# A helical minibinder for UPF0102 protein GYA21_03485

The target is UPF0102 protein GYA21_03485 from Myxococcia.

Target sequence: MSDSDPRHLFGHEAEERAAAFLTEQGYRILERNLRTRLGEVDIVAMDGDTLVFVEVRSRRDASAVHPAATVNRRKQRQVVRVAMLYCQKHTVRDTMIRFDVVAVLGERGPIELIRNAFEAGR

Starting binder sequence: GEEEERQREIRLKRAFIRFLLFQIRATIKQVIRSARAGDPAATRQFTRQLRNALSALRETIAELRALL

Predicted complex (target, then binder):
Amino acid sequence: MSDSDPRHLFGHEAEERAAAFLTEQGYRILERNLRTRLGEVDIVAMDGDTLVFVEVRSRRDASAVHPAATVNRRKQRQVVRVAMLYCQKHTVRDTMIRFDVVAVLGERGPIELIRNAFEAGR
Amino acid sequence: GEEEERQREIRLKRAFIRFLLFQIRATIKQVIRSARAGDPAATRQFTRQLRNALSALRETIAELRALL
């Protein structure tokens, strides 16, 4: 019997790789795997003075669908709601909010950062 | 039930309105800052974000009124 599901291990490793990548890009990680009553987001970080909510998307093997395409309108709305609750809880004021996507293209493939992948107002 | 769900949606929309107002204030500051810095590309970007946020605000207010 396997001690772990390979799908969970790959996703976890992709999130770890994404966090390390963001740190290398100058982000300061505040939260990982933030869960709220309205949903969850993979990473909360600062990029300079901007508070950024980051979704990590990955594919294990070559796929016709780019991983970033899996952040559909429903997921975007969920992440925006999570950001709303986070800002309320932490009394965030006068801070720009941004939503980024990190695409992990295979177990050892490149990592792509898509800044401002979607907006709260849309 | 249905009434409990309606009240929950009302609370969510009110919270989202507050969030949008907070974002609009932050974005206005960035429009002004970028314009004063002579950065027309950034000014255009922040102005677009401001317009999108204002549109979302109007839509959310209309949706809230329909629930009240």

Every structure and outcome here comes from computer prediction, with no assay behind it.

## The first helix against target M84 and I97

The first design makes the binder swaps F19W, F22N and T27D, and should bind far less avidly than the incumbent, the best design so far, which here is the starting binder. In the incumbent, F19 lies against target M84 and I97, F22 covers C87, V92, R93, T95 and I97, and T27 grazes M96. The variant yields no reliable model of the complex. A larger ring and two polar groups may suit this largely nonpolar surface poorly, but their effects cannot be separated.

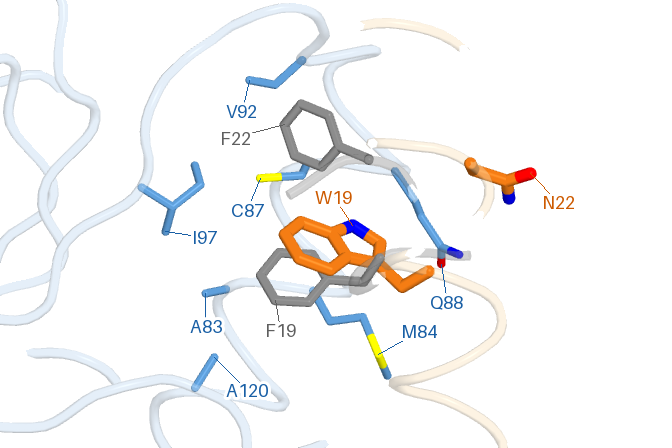
F19W and F22N near target M84, C87, V92 and I97, with old side chains in gray, new ones in orange and target residues in blue. The close-ups each come from a single predicted structure, whose polar contacts are dashed; the discussion ignores those that don't recur across predictions.

The swaps L12K, A15S, Q23E and F46M are predicted to weaken binding greatly. Originally, L12 rests on target R81, A15 on M84 and F46 on M96, while Q23 hydrogen bonds to the backbone of T95 and I97. Again no dependable pose emerges. Lysine would bring a positive charge near the target's arginine, and glutamate, unlike glutamine, normally cannot donate a side-chain hydrogen bond. Either could contribute.

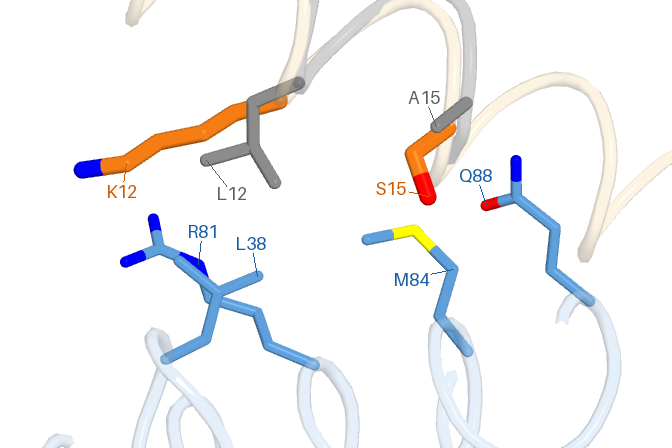
L12K and A15S, laid onto the earlier design's pose, near target L38, R81, M84 and Q88.

## The polar edges at target D94 and E119

In a word, the forecast for R25M, K29Q and N52H is neutral. Position 25 makes no lasting contact before or after. Q29 gives up the salt bridge to target D94, whereas H52 keeps the hydrogen bond to E119 and also leans against that residue. Elsewhere, binder F19 gains target C87, F22 loses V92, and R48 loses its salt bridge to E119. These bridges may be worth little, or the gains may offset them. The incumbent stays.

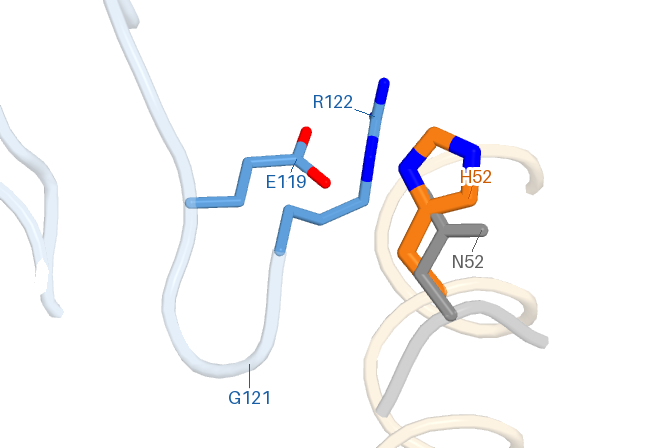
N52H beside target E119, G121 and R122.

The A15F, R48F and N52M design looks, in the model, like a long step backward. F15 extends alanine's contact with target M84 to L85 and Q88. However, F48 and M52 leave the target, removing both the salt bridge and the hydrogen bond to E119, and binder F22 slips off V92 and R93. Since losing the R48 bridge was tolerated in the previous design, losing both polar links to E119 is a plausible cause, though the bulky F15 may share the blame.

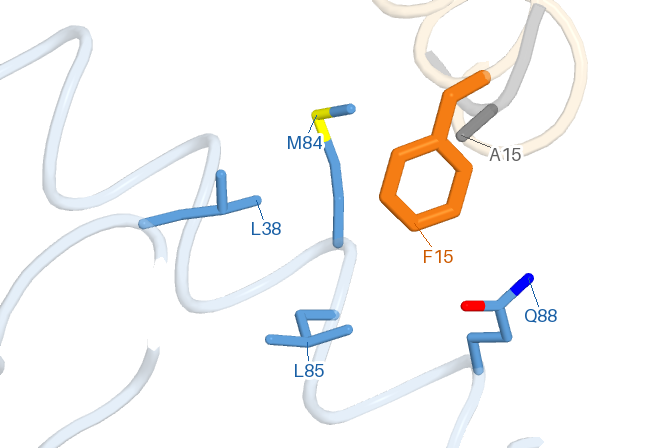
A15F near target L38, M84, L85 and Q88.

F19W, K29H, N52E and A56Q are predicted to leave the binder much less potent than the incumbent. They alter the ring on target M84 and I97, the salt bridge to D94, the hydrogen bond to E119 and the small side chain against G121. The complex cannot be modelled with confidence. Glutamate at 52 would face another carboxylate, and tryptophan, now in its second such design, may be too large for position 19.

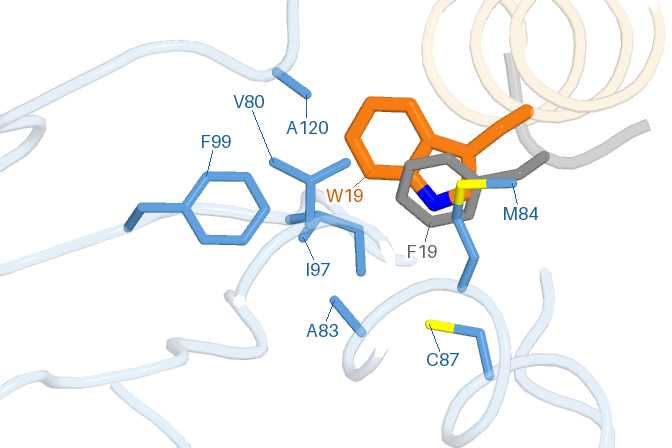
F19W among target V80, A83, M84, C87, I97, F99 and A120.

## The target's V92 to I97 segment and its neighbours

Checked in silico, L12V, A15L, Q23N and Q45I look like a downgrade. V12 loses target R81 and only brushes M84, L15 keeps alanine's contact with M84, and position 45 stays off the target. N23 loses the backbone hydrogen bonds to T95 and I97, while binder R25 comes close to the like-charged target R93. Asparagine has glutamine's amide on a chain one carbon shorter, so reach may matter at 23.

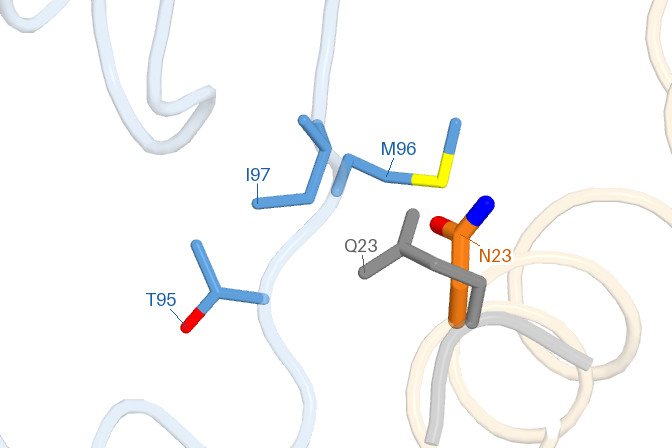
Q23N beside target T95, M96 and I97.

The F22M design should bind more avidly than the incumbent. Methionine keeps phenylalanine's contacts with target C87, V92 and I97 but lets go of R93 and T95, and the binder's R48 salt bridge to E119 disappears too. The contacts alone do not explain the gain, although a flexible chain may fit here more easily than a rigid ring. As the only swap, F22M earns the credit, and this design becomes the incumbent.

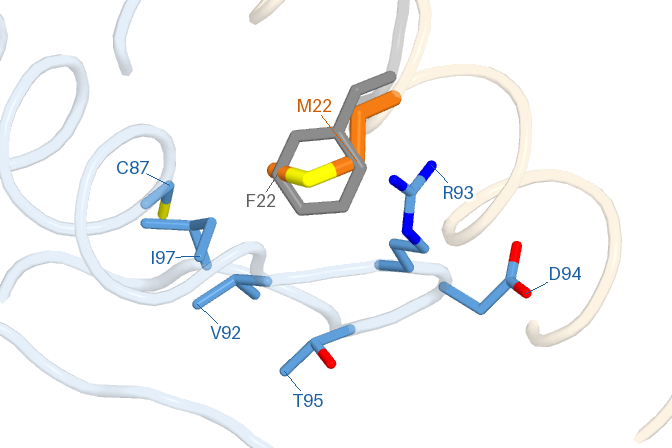
F22M against target C87, V92, R93, D94, T95 and I97.

The expectation for F16L, F19N, L20V and A56M is sharply weaker binding. In the incumbent, F16 covers target V80, M84 and A120, and F19 covers A83, M84, C87 and I97. L20 just reaches A120, and A56 sits against G121. The variant has no trustworthy pose. Removing both rings probably strips much of the nonpolar core from the interface, and methionine may crowd the target's glycine.

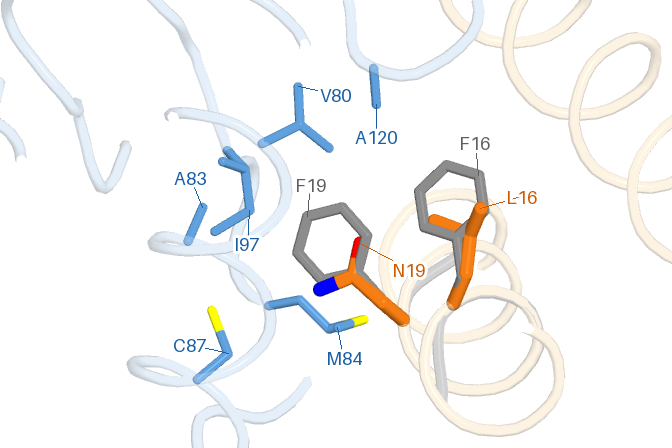
F19N and F16L, laid onto the earlier design's pose, near target V80, M84, C87, I97 and A120.

For F16L, K29F, Q30D and F46Q, the computed verdict is much worse. Besides shrinking the side chain on target V80, M84 and A120, these swaps remove the lysine that pairs with D94 and change Q30 and F46, which both rest on M96. No convincing complex forms in the model. Aspartate and glutamine are plausibly poor replacements beside a methionine, though the recurring F16L is equally suspect.

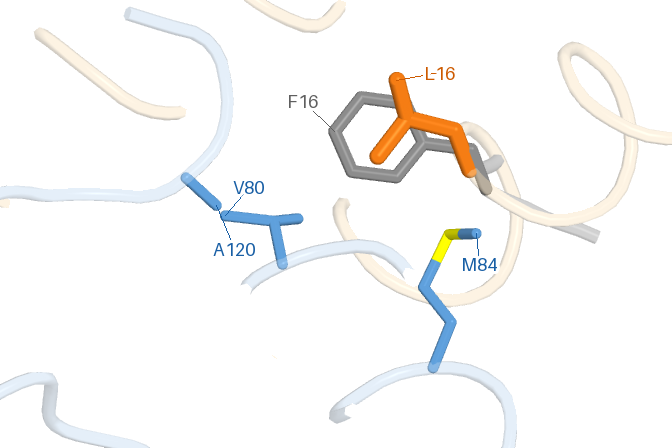
F16L near target V80, M84 and A120.

The modelled Q23F, Q30N and A41E design looks like a step backward. F23 touches target M96 and I97 but cannot make glutamine's hydrogen bond to the I97 backbone. N30 hardly reaches M96, and position 41 remains out of contact. Binder Q49 gains a hydrogen bond to target N116, yet F16 loses A120, F19 loses I97 and M22 loses V92. The ring at 23 may be displacing its neighbours.

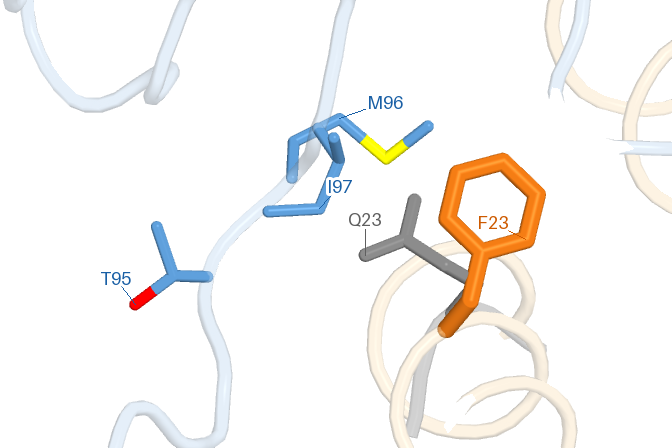
Q23F beside target T95, M96 and I97.

## Around target M84 and M96

A15L, T27I and R51G are predicted to make the binder more potent. L15 reaches beyond target M84 to L85 and Q88, and I27 meets M96 with a wholly nonpolar side chain in place of threonine. Position 51 is off the target either way, and the binder's R48 bridge to E119 returns. Better nonpolar coverage is a reasonable explanation, but A15L also appeared in a weaker design, where it touched only M84, so its value may depend on its neighbours. All three swaps pass into the new incumbent.

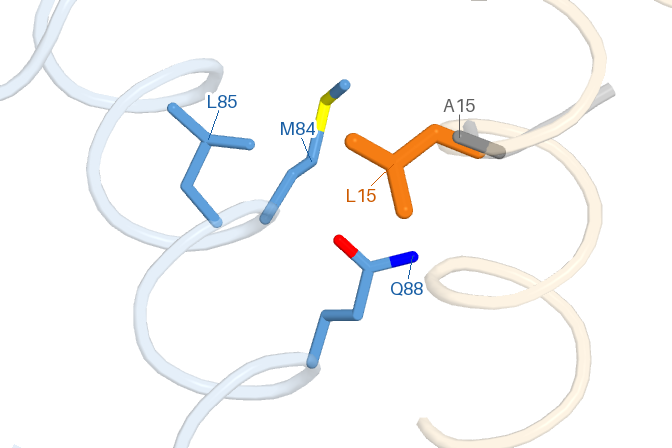
A15L against target M84, L85 and Q88.

In silico, A26V, F46Y, N52H and A53H look like an upgrade. V26 adds target D94 to alanine's contacts with T95 and M96. Y46 stays on M96, H52 preserves the hydrogen bond to E119 and the contact with R122, and H53 lightly touches E119 and A120. Binder Q23 gains M96, while M22 loosens from C87 and the R48 bridge goes again. A snugger fit around target M96 may be responsible, though no swap is isolated. This design becomes the incumbent, carrying all four.

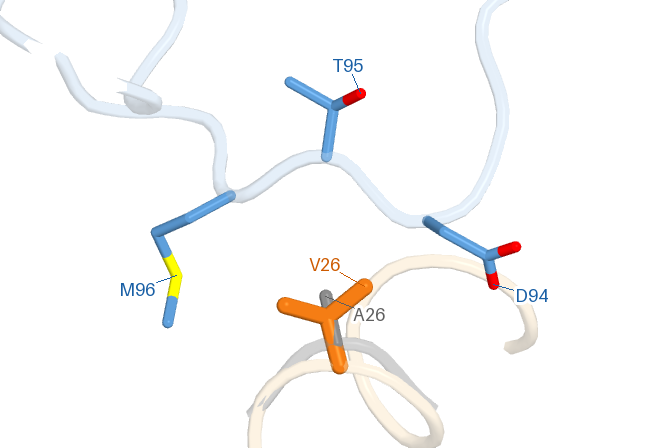
A26V against target D94, T95 and M96.

The M22G, Q23M, V26D and H52F design should bind far less avidly than the incumbent. M22 now only skims the target, but Q23 bonds to the T95 and I97 backbone, V26 lies on D94, T95 and M96, and H52 bonds to E119. The variant cannot be placed reliably. Methionine and phenylalanine cannot reproduce those hydrogen bonds, aspartate would sit beside the target's D94, and glycine may loosen the helix.

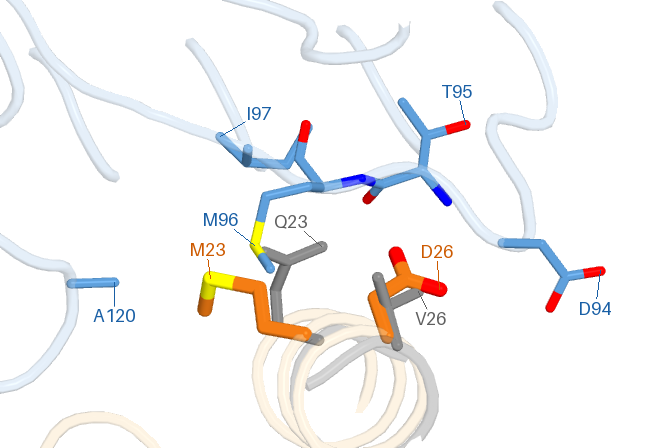
Q23M and V26D, laid onto the earlier design's pose, near target D94, T95, M96, I97 and A120.

## The flanks at target R93 and L38

M22P is expected to leave binding about unchanged. Proline trades methionine's glancing contacts for one with target R93, while binder F16 loses V80 and Q23 loses M96. Proline usually strains a helix, and the contacts do not explain why it is tolerated. The result suggests that the earlier gain from F22M owed more to removing the ring than to methionine itself. The incumbent keeps M22.

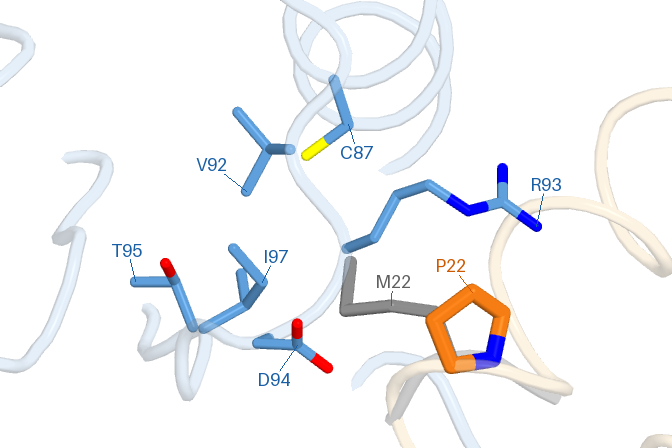
M22P near target C87, V92, R93, D94, T95 and I97.

The prediction for L12Y, M22V and H53F comes out much worse. Y12 leaves target L38 for R81 and M84, V22 touches R93 as proline did, and F53 settles on A120 and G121. Binder Q23 loses M96, but that also happened with the neutral M22P. The new rings may shift the binder unfavourably, though the contacts identify no clear cause.

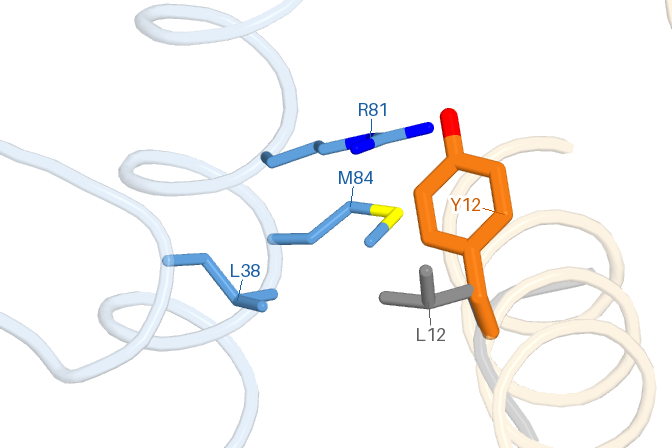
L12Y near target L38, R81 and M84.

The L15W, I27E and A56H design looks like a large predicted setback. W15 keeps target M84, picks up L38 and L85, and hydrogen bonds to Q88. E27 remains on M96 and H56 on G121. Binder H52 and E59 gain contact with target E119 and R122 respectively, but L12 loses L38, F19 loses C87 and Q23 loses M96. Bulk at 15 or 56, or a charge against methionine, may cost more than the new contacts repay.

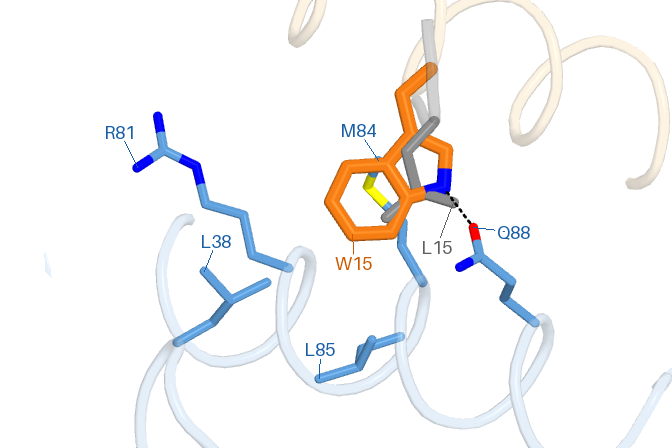
W15, from the swap L15W, among target L38, R81, M84, L85 and Q88.

## The whole interface

The best design overall carries A15L, F22M, A26V, T27I, F46Y, R51G, N52H and A53H. Its interface is modelled with confidence, and it is predicted to bind far better than the starting binder.

Best binder sequence: GEEEERQREIRLKRLFIRFLLMQIRVIIKQVIRSARAGDPAATRQYTRQLGHHLSALRETIAELRALL

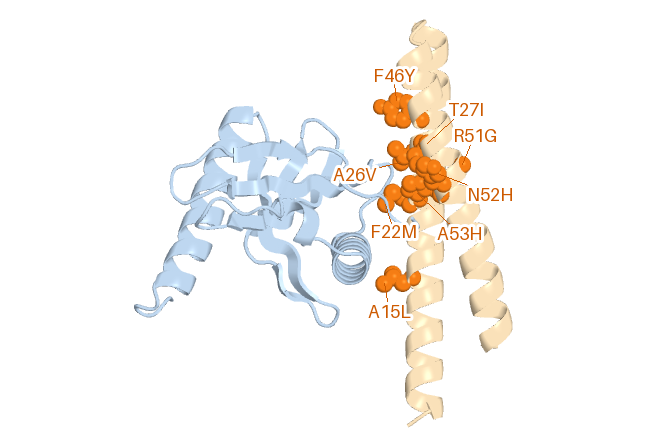
The whole final complex, with the target in pale blue, the binder in pale orange and side chains that differ from the start as orange spheres.

## What this target wants

The predictions favor a nonpolar core on the target helix around M84, built from binder F16 and F19, with leucines at 12 and 15. They also favor enclosing target M96 with V26, I27, Q30 and Y46. Two polar anchors complete the site: glutamine at 23 for the backbone of target T95 and I97, and a hydrogen bond donor such as histidine or asparagine at 52 for E119. The salt bridges from binder K29 and R48 appear less important. Position 22 seems to do better without its ring, and 56 with a small alanine against target G121.

The predictions disfavor replacing F16, F19 or Q23, placing large rings at 12 or 15, enlarging A56, and putting acidic residues at 26, 27, 30 or 52. These warnings all come from combined swaps, so they are firmer as a pattern than at any single position.